The target was H/ACA ribonucleoprotein complex subunit 2 from Rhizopus.

Target sequence: MPKESKKEKKSKKSESSEVLRFQSPIAHPLADDKLAKKVFKTVKKASKVKHVRRGVKEVAKALRKGEKGLVVIAGDISPLDVISHMPVLCEDNNVPYIFVPSKEQLGEASSTKRPTSVTMIVLGGKNKDTKAAEDYKELYDECYAQAKDLDEKLVY

Starting minibinder sequence: DSIYETYAKLMARKVKKVRRLFRETRNKEPPRNALIILRRIRREALRRAREDKKASKKERRRNRKYIKQMKEYIEIVERLLQ

Structure prediction before any mutation:
Amino acid sequence: MPKESKKEKKSKKSESSEVLRFQSPIAHPLADDKLAKKVFKTVKKASKVKHVRRGVKEVAKALRKGEKGLVVIAGDISPLDVISHMPVLCEDNNVPYIFVPSKEQLGEASSTKRPTSVTMIVLGGKNKDTKAAEDYKELYDECYAQAKDLDEKLVY
Amino acid sequence: DSIYETYAKLMARKVKKVRRLFRETRNKEPPRNALIILRRIRREALRRAREDKKASKKERRRNRKYIKQMKEYIEIVERLLQ
Repeated sequence: MPKESKKEKKSKKSESSEVLRFQSPIAHPLADDKLAKKVFKTVKKASKVKHVRRGVKEVAKALRKGEKGLVVIAGDISPLDVISHMPVLCEDNNVPYIFVPSKEQLGEASSTKRPTSVTMIVLGGKNKDTKAAEDYKELYDECYAQAKDLDEKLVY
Repeated sequence: DSIYETYAKLMARKVKKVRRLFRETRNKEPPRNALIILRRIRREALRRAREDKKASKKERRRNRKYIKQMKEYIEIVERLLQ
């Protein structure tokens, strides 16, 4: 009389693929796997020297103050309203931005135990400390250039 | 700003970029890519508008205005490919 479980192997694979495919309709530019790993590594290194801003409120404040850098947005945030204004704010302040697939991975890279919706790398931090930035500068420049190029050339 | 206004603003900025790039290069790949992006955004806007049963009459009229703007942006990019 116990009922057998359904064929969960196929179902789990299908749901996993659907979750990985589910991204915000505004998630452009979206980093592919290779670029996303590079972005997460850069965020992690910058976070170690406290050259990041975390969260929608803090990043928006930094942008309005004229801070420059690279804004990284999680593409799987729901409800979308939480981050929908970020791309417009970044473009209005001439700051490159890029979407990454996982808020959990962005949180981990940003040195937090919580999923993170948005992180901004501020090169050299508040005080433009280029010496502390040396460990991540090359990765940052690569990510910055690719994020800018993907958006400006509308690479899909 | 409402989500519809935000989507329309984002579309406007992407259309500006693709028109500039097409004028400079005549490459049709960026307009094709832009259409994919813009159509996905407008489709989501239409879905949200259909599901929002609590919007007032005034809000629905405003939302339809932005959704019409989104269609106009899509048509601008479509004309680049003609």

All structures and outcomes described here were computational predictions, and none came from an assay.

The first candidate carried I36H, a probable impairment of binding relative to the starting design, which served as the template. Ile36, on the binder's second helix, had rested against the target's Tyr156, whereas histidine found no lasting partner. The binder's Asn33 and Arg40 lost hydrogen bonds nearby, and salt bridges shifted on the first helix. A polar ring apparently suited Tyr156 less well than a branched hydrocarbon did, and the edit was dropped.

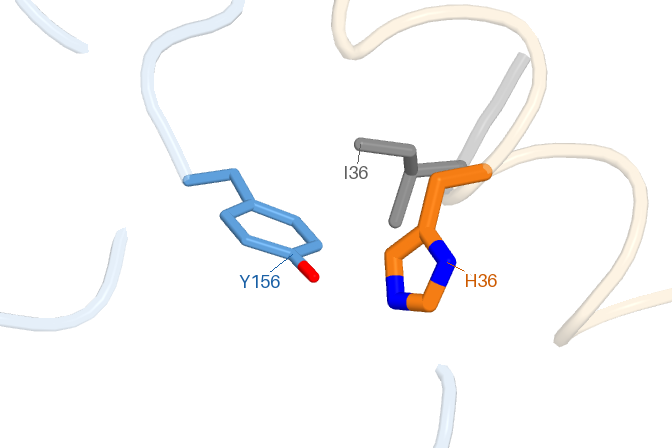
I36H beside the target's Tyr156, with the old side chain in gray, the new one in orange and target residues in blue. Each close-up shows one of several predicted models, with close polar atoms joined by dashes; the text follows the consensus of the predictions, so the two can differ.

Compared with the template, the binder carrying N33W and I36V showed a large loss of predicted affinity. On the second helix, Asn33 had hydrogen-bonded to the backbone of the target's Leu154, and both it and Ile36 had touched Tyr156. No reliable pose emerged. Bulky tryptophan may have crowded the site, or the shorter valine may have fallen out of reach. Neither was kept.

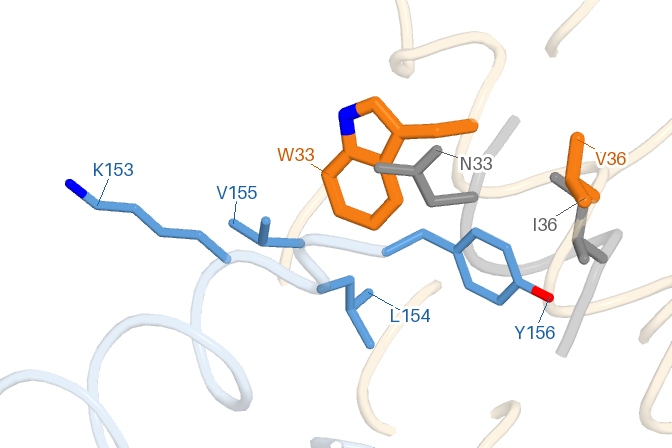
N33W and I36V laid onto the earlier pose, near the target's Lys153, Leu154, Val155 and Tyr156.

The modeled complex suggested that T6I tightened binding. Thr6, on the first helix, had leaned on the target's Ser84, while isoleucine met the neighboring His85. Exchanging a hydroxyl for a larger nonpolar group plausibly gave better coverage of this target helix. The candidate became the template.

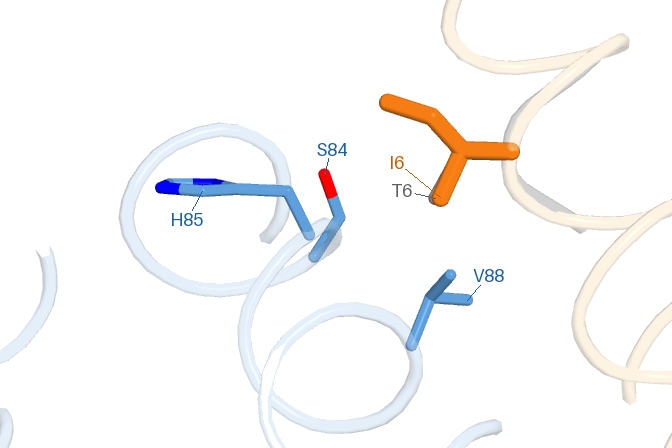
T6I with the target's Ser84, His85 and Val88.

When L21Y, I36H and K65R were applied together, predicted binding went down. Tyr21, on the first helix, kept leucine's contact with the target's Lys153 and added Val155, while position 65, on the third helix, stayed clear of the interface. His36 again failed to engage Tyr156, which also lost its contacts with the binder's Ile37 and Arg40. I36H, already unfavorable alone, was the likeliest cause, and the template stood.

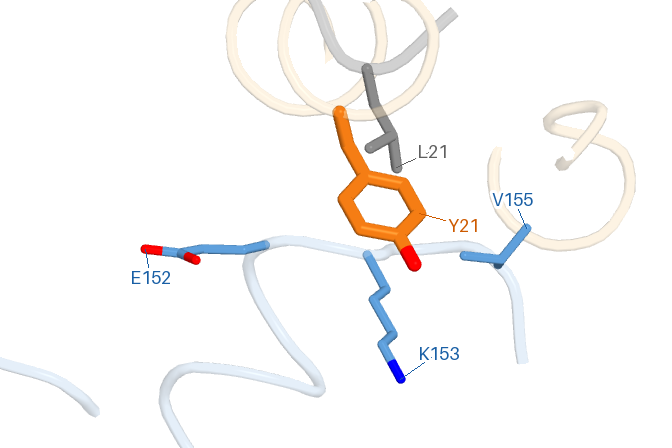
L21Y with the target's Glu152, Lys153 and Val155.

For Y7L, L21Y and F22Y, all on the first helix, the net result was improved predicted binding. Leu7 retained the target's Leu80 but gave up Ile26, Tyr21 spread across Glu152 as well as Lys153, and position 22 still made no regular contact. The binder's Ile3, Ile6 and Arg13 gained packing on Leu80, Ser84 and Val88 respectively, although its Lys14 lost a salt bridge to Asp151. The helix may have seated more closely, but no single edit could be credited. All three entered the template.

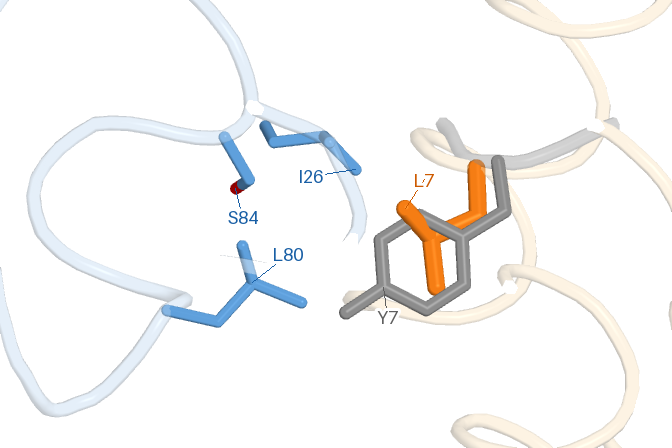
Y7L with the target's Ile26, Leu80 and Ser84.

With L7M, K9F and A34P present, the binder's modeled hold loosened sharply. Leu7 had met the target's Leu80, while Lys9 on the first helix and Ala34 on the second had only grazed Val88 and Leu154. No trustworthy pose was available to explain the loss. Proline, which lacks a backbone amide hydrogen, may have distorted the second helix. The edits were discarded.

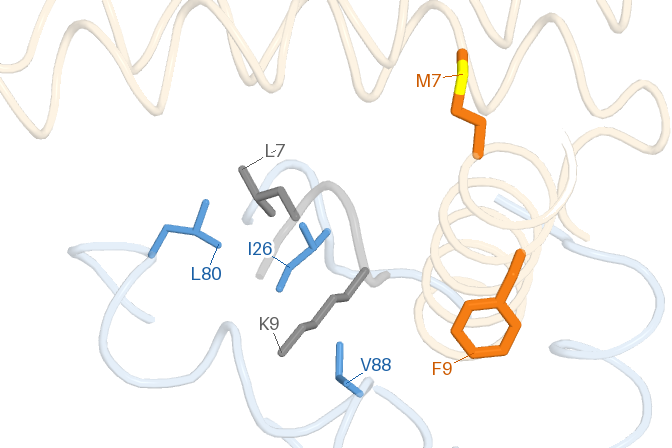
K9F and L7M laid onto the earlier pose, near the target's Ile26, Leu80 and Val88.

The pair L7V and R20Y amounted to a probable severe impairment. On the first helix, Val7 scarcely reached the target's Leu80, and position 20 lacked a stable partner before and after. New polar contacts from the binder's Arg13, Lys14 and Arg40 did not compensate. Valine was perhaps too short and also favors helices less than leucine does, although its effect was not isolated. The template was retained.

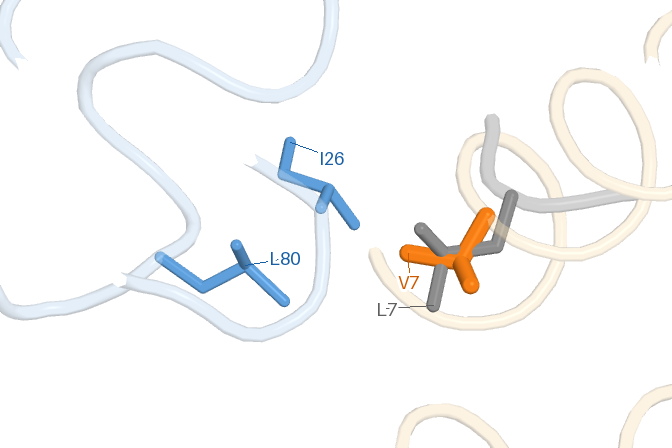
L7V with the target's Ile26 and Leu80.

Relative to the template, the binder carrying E44K showed essentially no change in predicted affinity. Both side chains at this second-helix position lay against the target's Pro25, which the binder's Ile41 now also touched. The tolerated charge reversal suggested that the contact relied on the hydrocarbon stem common to glutamate and lysine. The edit was not adopted.

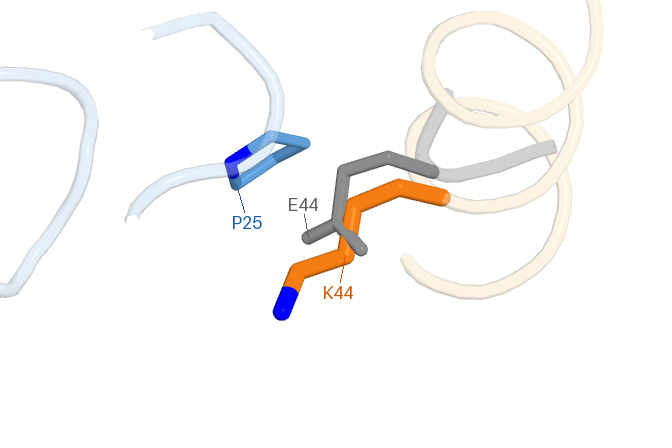
E44K with the target's Pro25.

The modeled complex indicated that V18G and P30A together strengthened binding. Gly18, on the first helix, all but gave up valine's contact with the target's Leu154, which the binder's Lys17 now packed against. Ala30, on the second helix, touched Lys153 as proline had. The binder's Arg13 traded packing on Glu91 for a salt bridge, and its Arg40 left Pro25. Removing bulk and a rigid proline may have let the helices settle around the target's tail, though the contributions could not be separated. This candidate became the template.

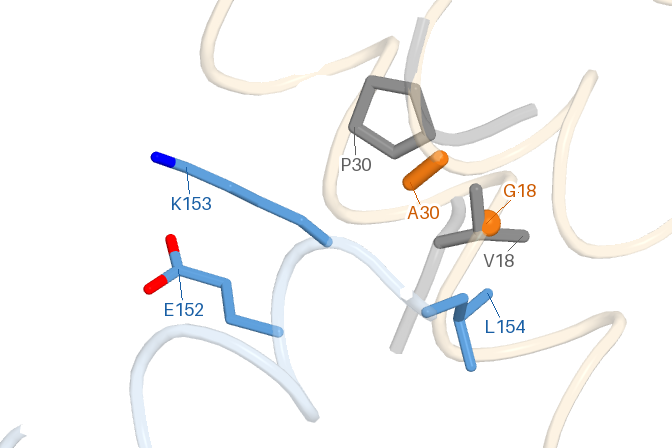
P30A and V18G with the target's Glu152, Lys153 and Leu154.

Once K17P, Y21R and I36T were introduced, predicted binding fell steeply. Lys17 had formed salt bridges with the target's Glu91 and Asp151, Tyr21 had covered Glu152 and Lys153, and Ile36 had met Tyr156. The candidate could not be placed with confidence. Proline removed a charge and probably disrupted the first helix, while the other edits made packing positions more polar. None was carried forward.

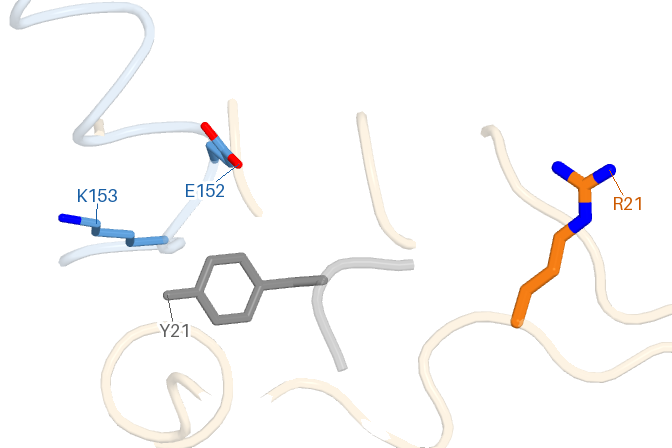
Y21R laid onto the earlier pose, near the target's Glu152 and Lys153.

The verdict on I3K, Y21S and I41F was much poorer predicted binding. Ile3 had packed on the target's Leu80 and Asp81, but lysine merely brushed Leu80. Ser21 exchanged tyrosine's broad contact for a hydrogen bond to the Glu152 backbone. On the second helix, Phe41 met Pro25 instead of Ile26, and Ile37 lost the target's His28 and Leu154. The new polar contact seemingly could not offset so much lost packing, and the template remained.

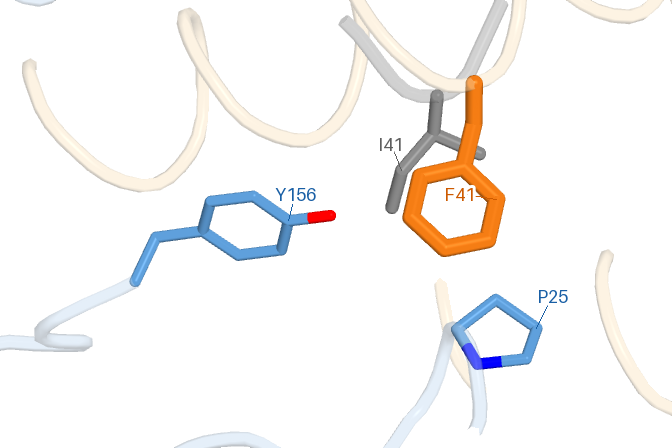
I41F with the target's Pro25 and Tyr156, the old binder laid onto the new pose.

With E29W in place, the binder's predicted hold stayed about the same. Glu29, early in the second helix, had lain against the target's Lys153, which tryptophan only skimmed. The binder's Asn33 gained a hydrogen bond to the Leu154 backbone, but its Glu24 approached the like-charged Glu152. These changes may have canceled, and the edit was left out.

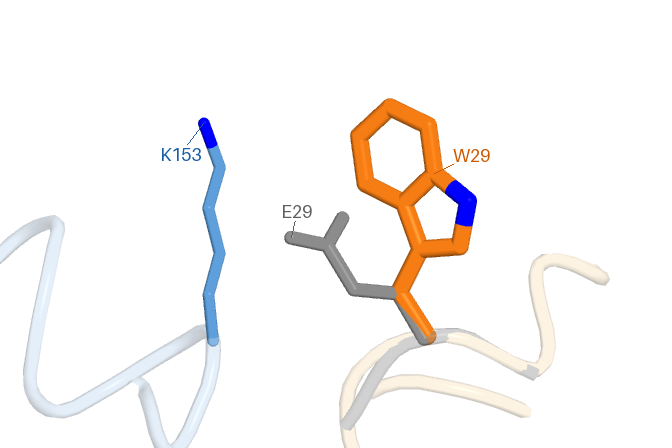
E29W with the target's Lys153.

Combining K17N, I36V and I41F produced a probable major impairment. Neutral Asn17 still touched the target's Leu154 but lost the salt bridges to Glu91 and Asp151. Val36 fell away from Tyr156, and Phe41 lay against Pro25 and Tyr156 in place of Ile26. The binder's Ile3 and Ile6 also lost Asp81 and Ser84, suggesting a disturbance across the interface. The candidate was set aside.

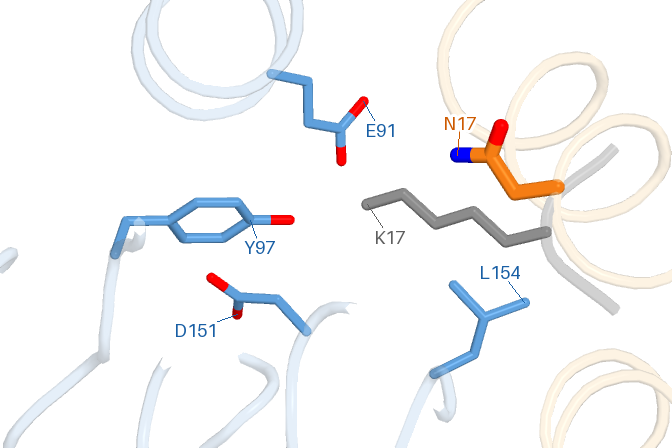
K17N with the target's Glu91, Tyr97, Asp151 and Leu154.

Against the template, the binder carrying A34P, I37N and R40Q showed a marked loss of computed affinity. All three lay on the second helix, where Ile37 had nestled among the target's His28, Leu154 and Tyr156, and Arg40 had flanked Tyr156. No dependable pose was obtained. A polar asparagine at this central packing site, a shorter side chain at position 40 and a helix-breaking proline were all plausible causes. The template was unchanged.

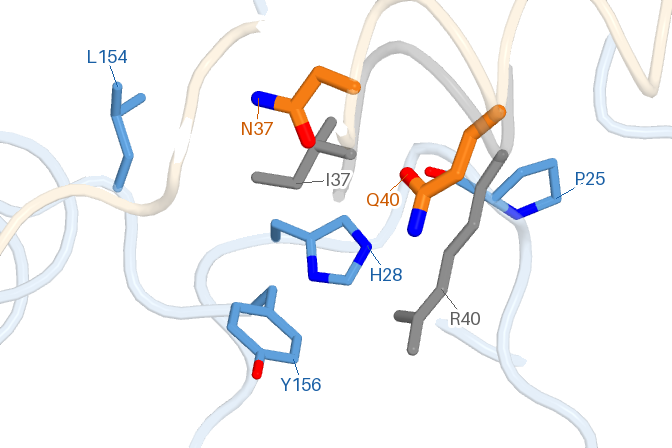
I37N and R40Q laid onto the earlier pose, near the target's Pro25, His28, Leu154 and Tyr156.

The model suggested that Y21F and N27D left binding much as it was. Phe21 covered the target's Glu152 and Lys153 just as tyrosine had, implying that the hydroxyl was dispensable. Position 27, in a binder loop, had no consistent target contact in either form. Neither edit was retained.

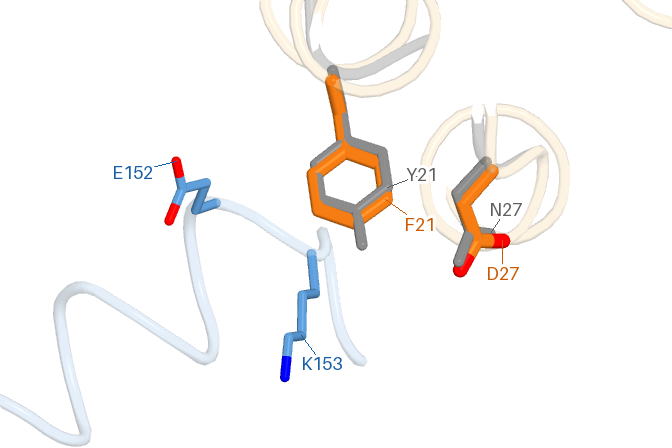
Y21F and N27D with the target's Glu152 and Lys153.

When I3V, I6F and A30M were applied, predicted binding declined. Val3 kept the target's Leu80 and Asp81, Phe6 added His85 to Ser84, and Met30 extended from Lys153 to Glu152 and Leu154, while the binder's Tyr21 lost Glu152. These mostly broader contacts did not explain the decline, and the edits were dropped.

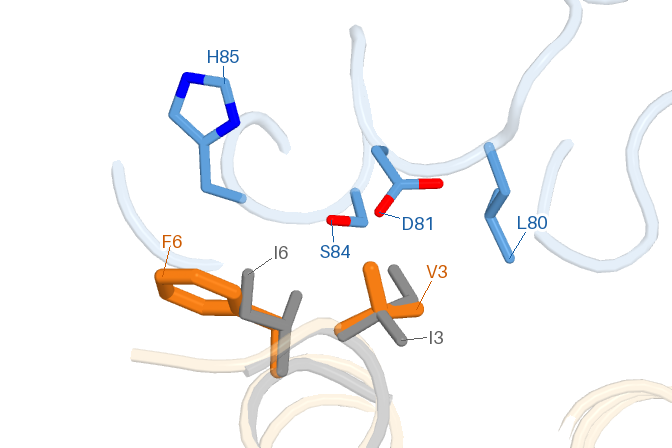
I3V and I6F with the target's Leu80, Asp81, Ser84 and His85, the old binder laid onto the new pose.

The outcome for I6L, K17A and E29I was poorer predicted binding. Leu6 preserved the contact with the target's Ser84, but Ile29 hardly reached Lys153. Ala17 kept Leu154 while forfeiting the salt bridges to Glu91 and Asp151. The binder's Lys14 paired with Glu91 instead, perhaps only partly replacing the missing charge. The template again stood.

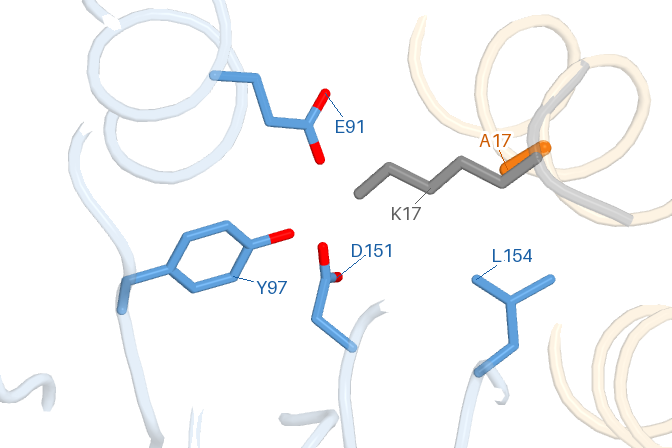
K17A with the target's Glu91, Tyr97, Asp151 and Leu154.

The best design was therefore the ninth candidate, which had accumulated T6I, Y7L, V18G, L21Y, F22Y and P30A. It had a confidently modeled interface and was predicted to bind far better than the starting design.

Final sequence: DSIYEILAKLMARKVKKGRRYYRETRNKEAPRNALIILRRIRREALRRAREDKKASKKERRRNRKYIKQMKEYIEIVERLLQ

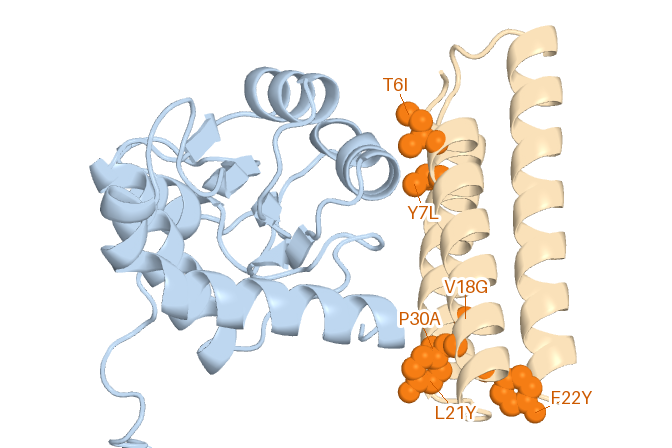
The whole final complex, with the target in pale blue, the binder in pale orange and side chains differing from the start as orange spheres.

Overall, the predictions favored an interface carried by the binder's first two helices. On the first, they favored aliphatic side chains at positions 3, 6, 7 and 10, facing the target's Ile26, Leu80, Ser84 and Val88, with Ile6 supported by a single edit. Long basic side chains at binder positions 13 and 17 matched the acidic Glu91, Asp92 and Asp151, as the binder's Arg48 matched Asp81. Beside the target's tail, the preferred combination was an aromatic ring at position 21 and small residues at 18 and 30. On the second helix, Asn33 hydrogen-bonded to the tail's backbone, Ile36, Ile37 and Arg40 surrounded the target's Tyr156, and Ile41 met Ile26.

The predictions tolerated tryptophan at binder position 29 and lysine at 44, without gain, and argued most directly against histidine at 36. They also disfavored new prolines within the helices, removal of the charge at 17, phenylalanine at 41, and shorter or more polar replacements at the main packing positions, although these were seen only alongside other edits.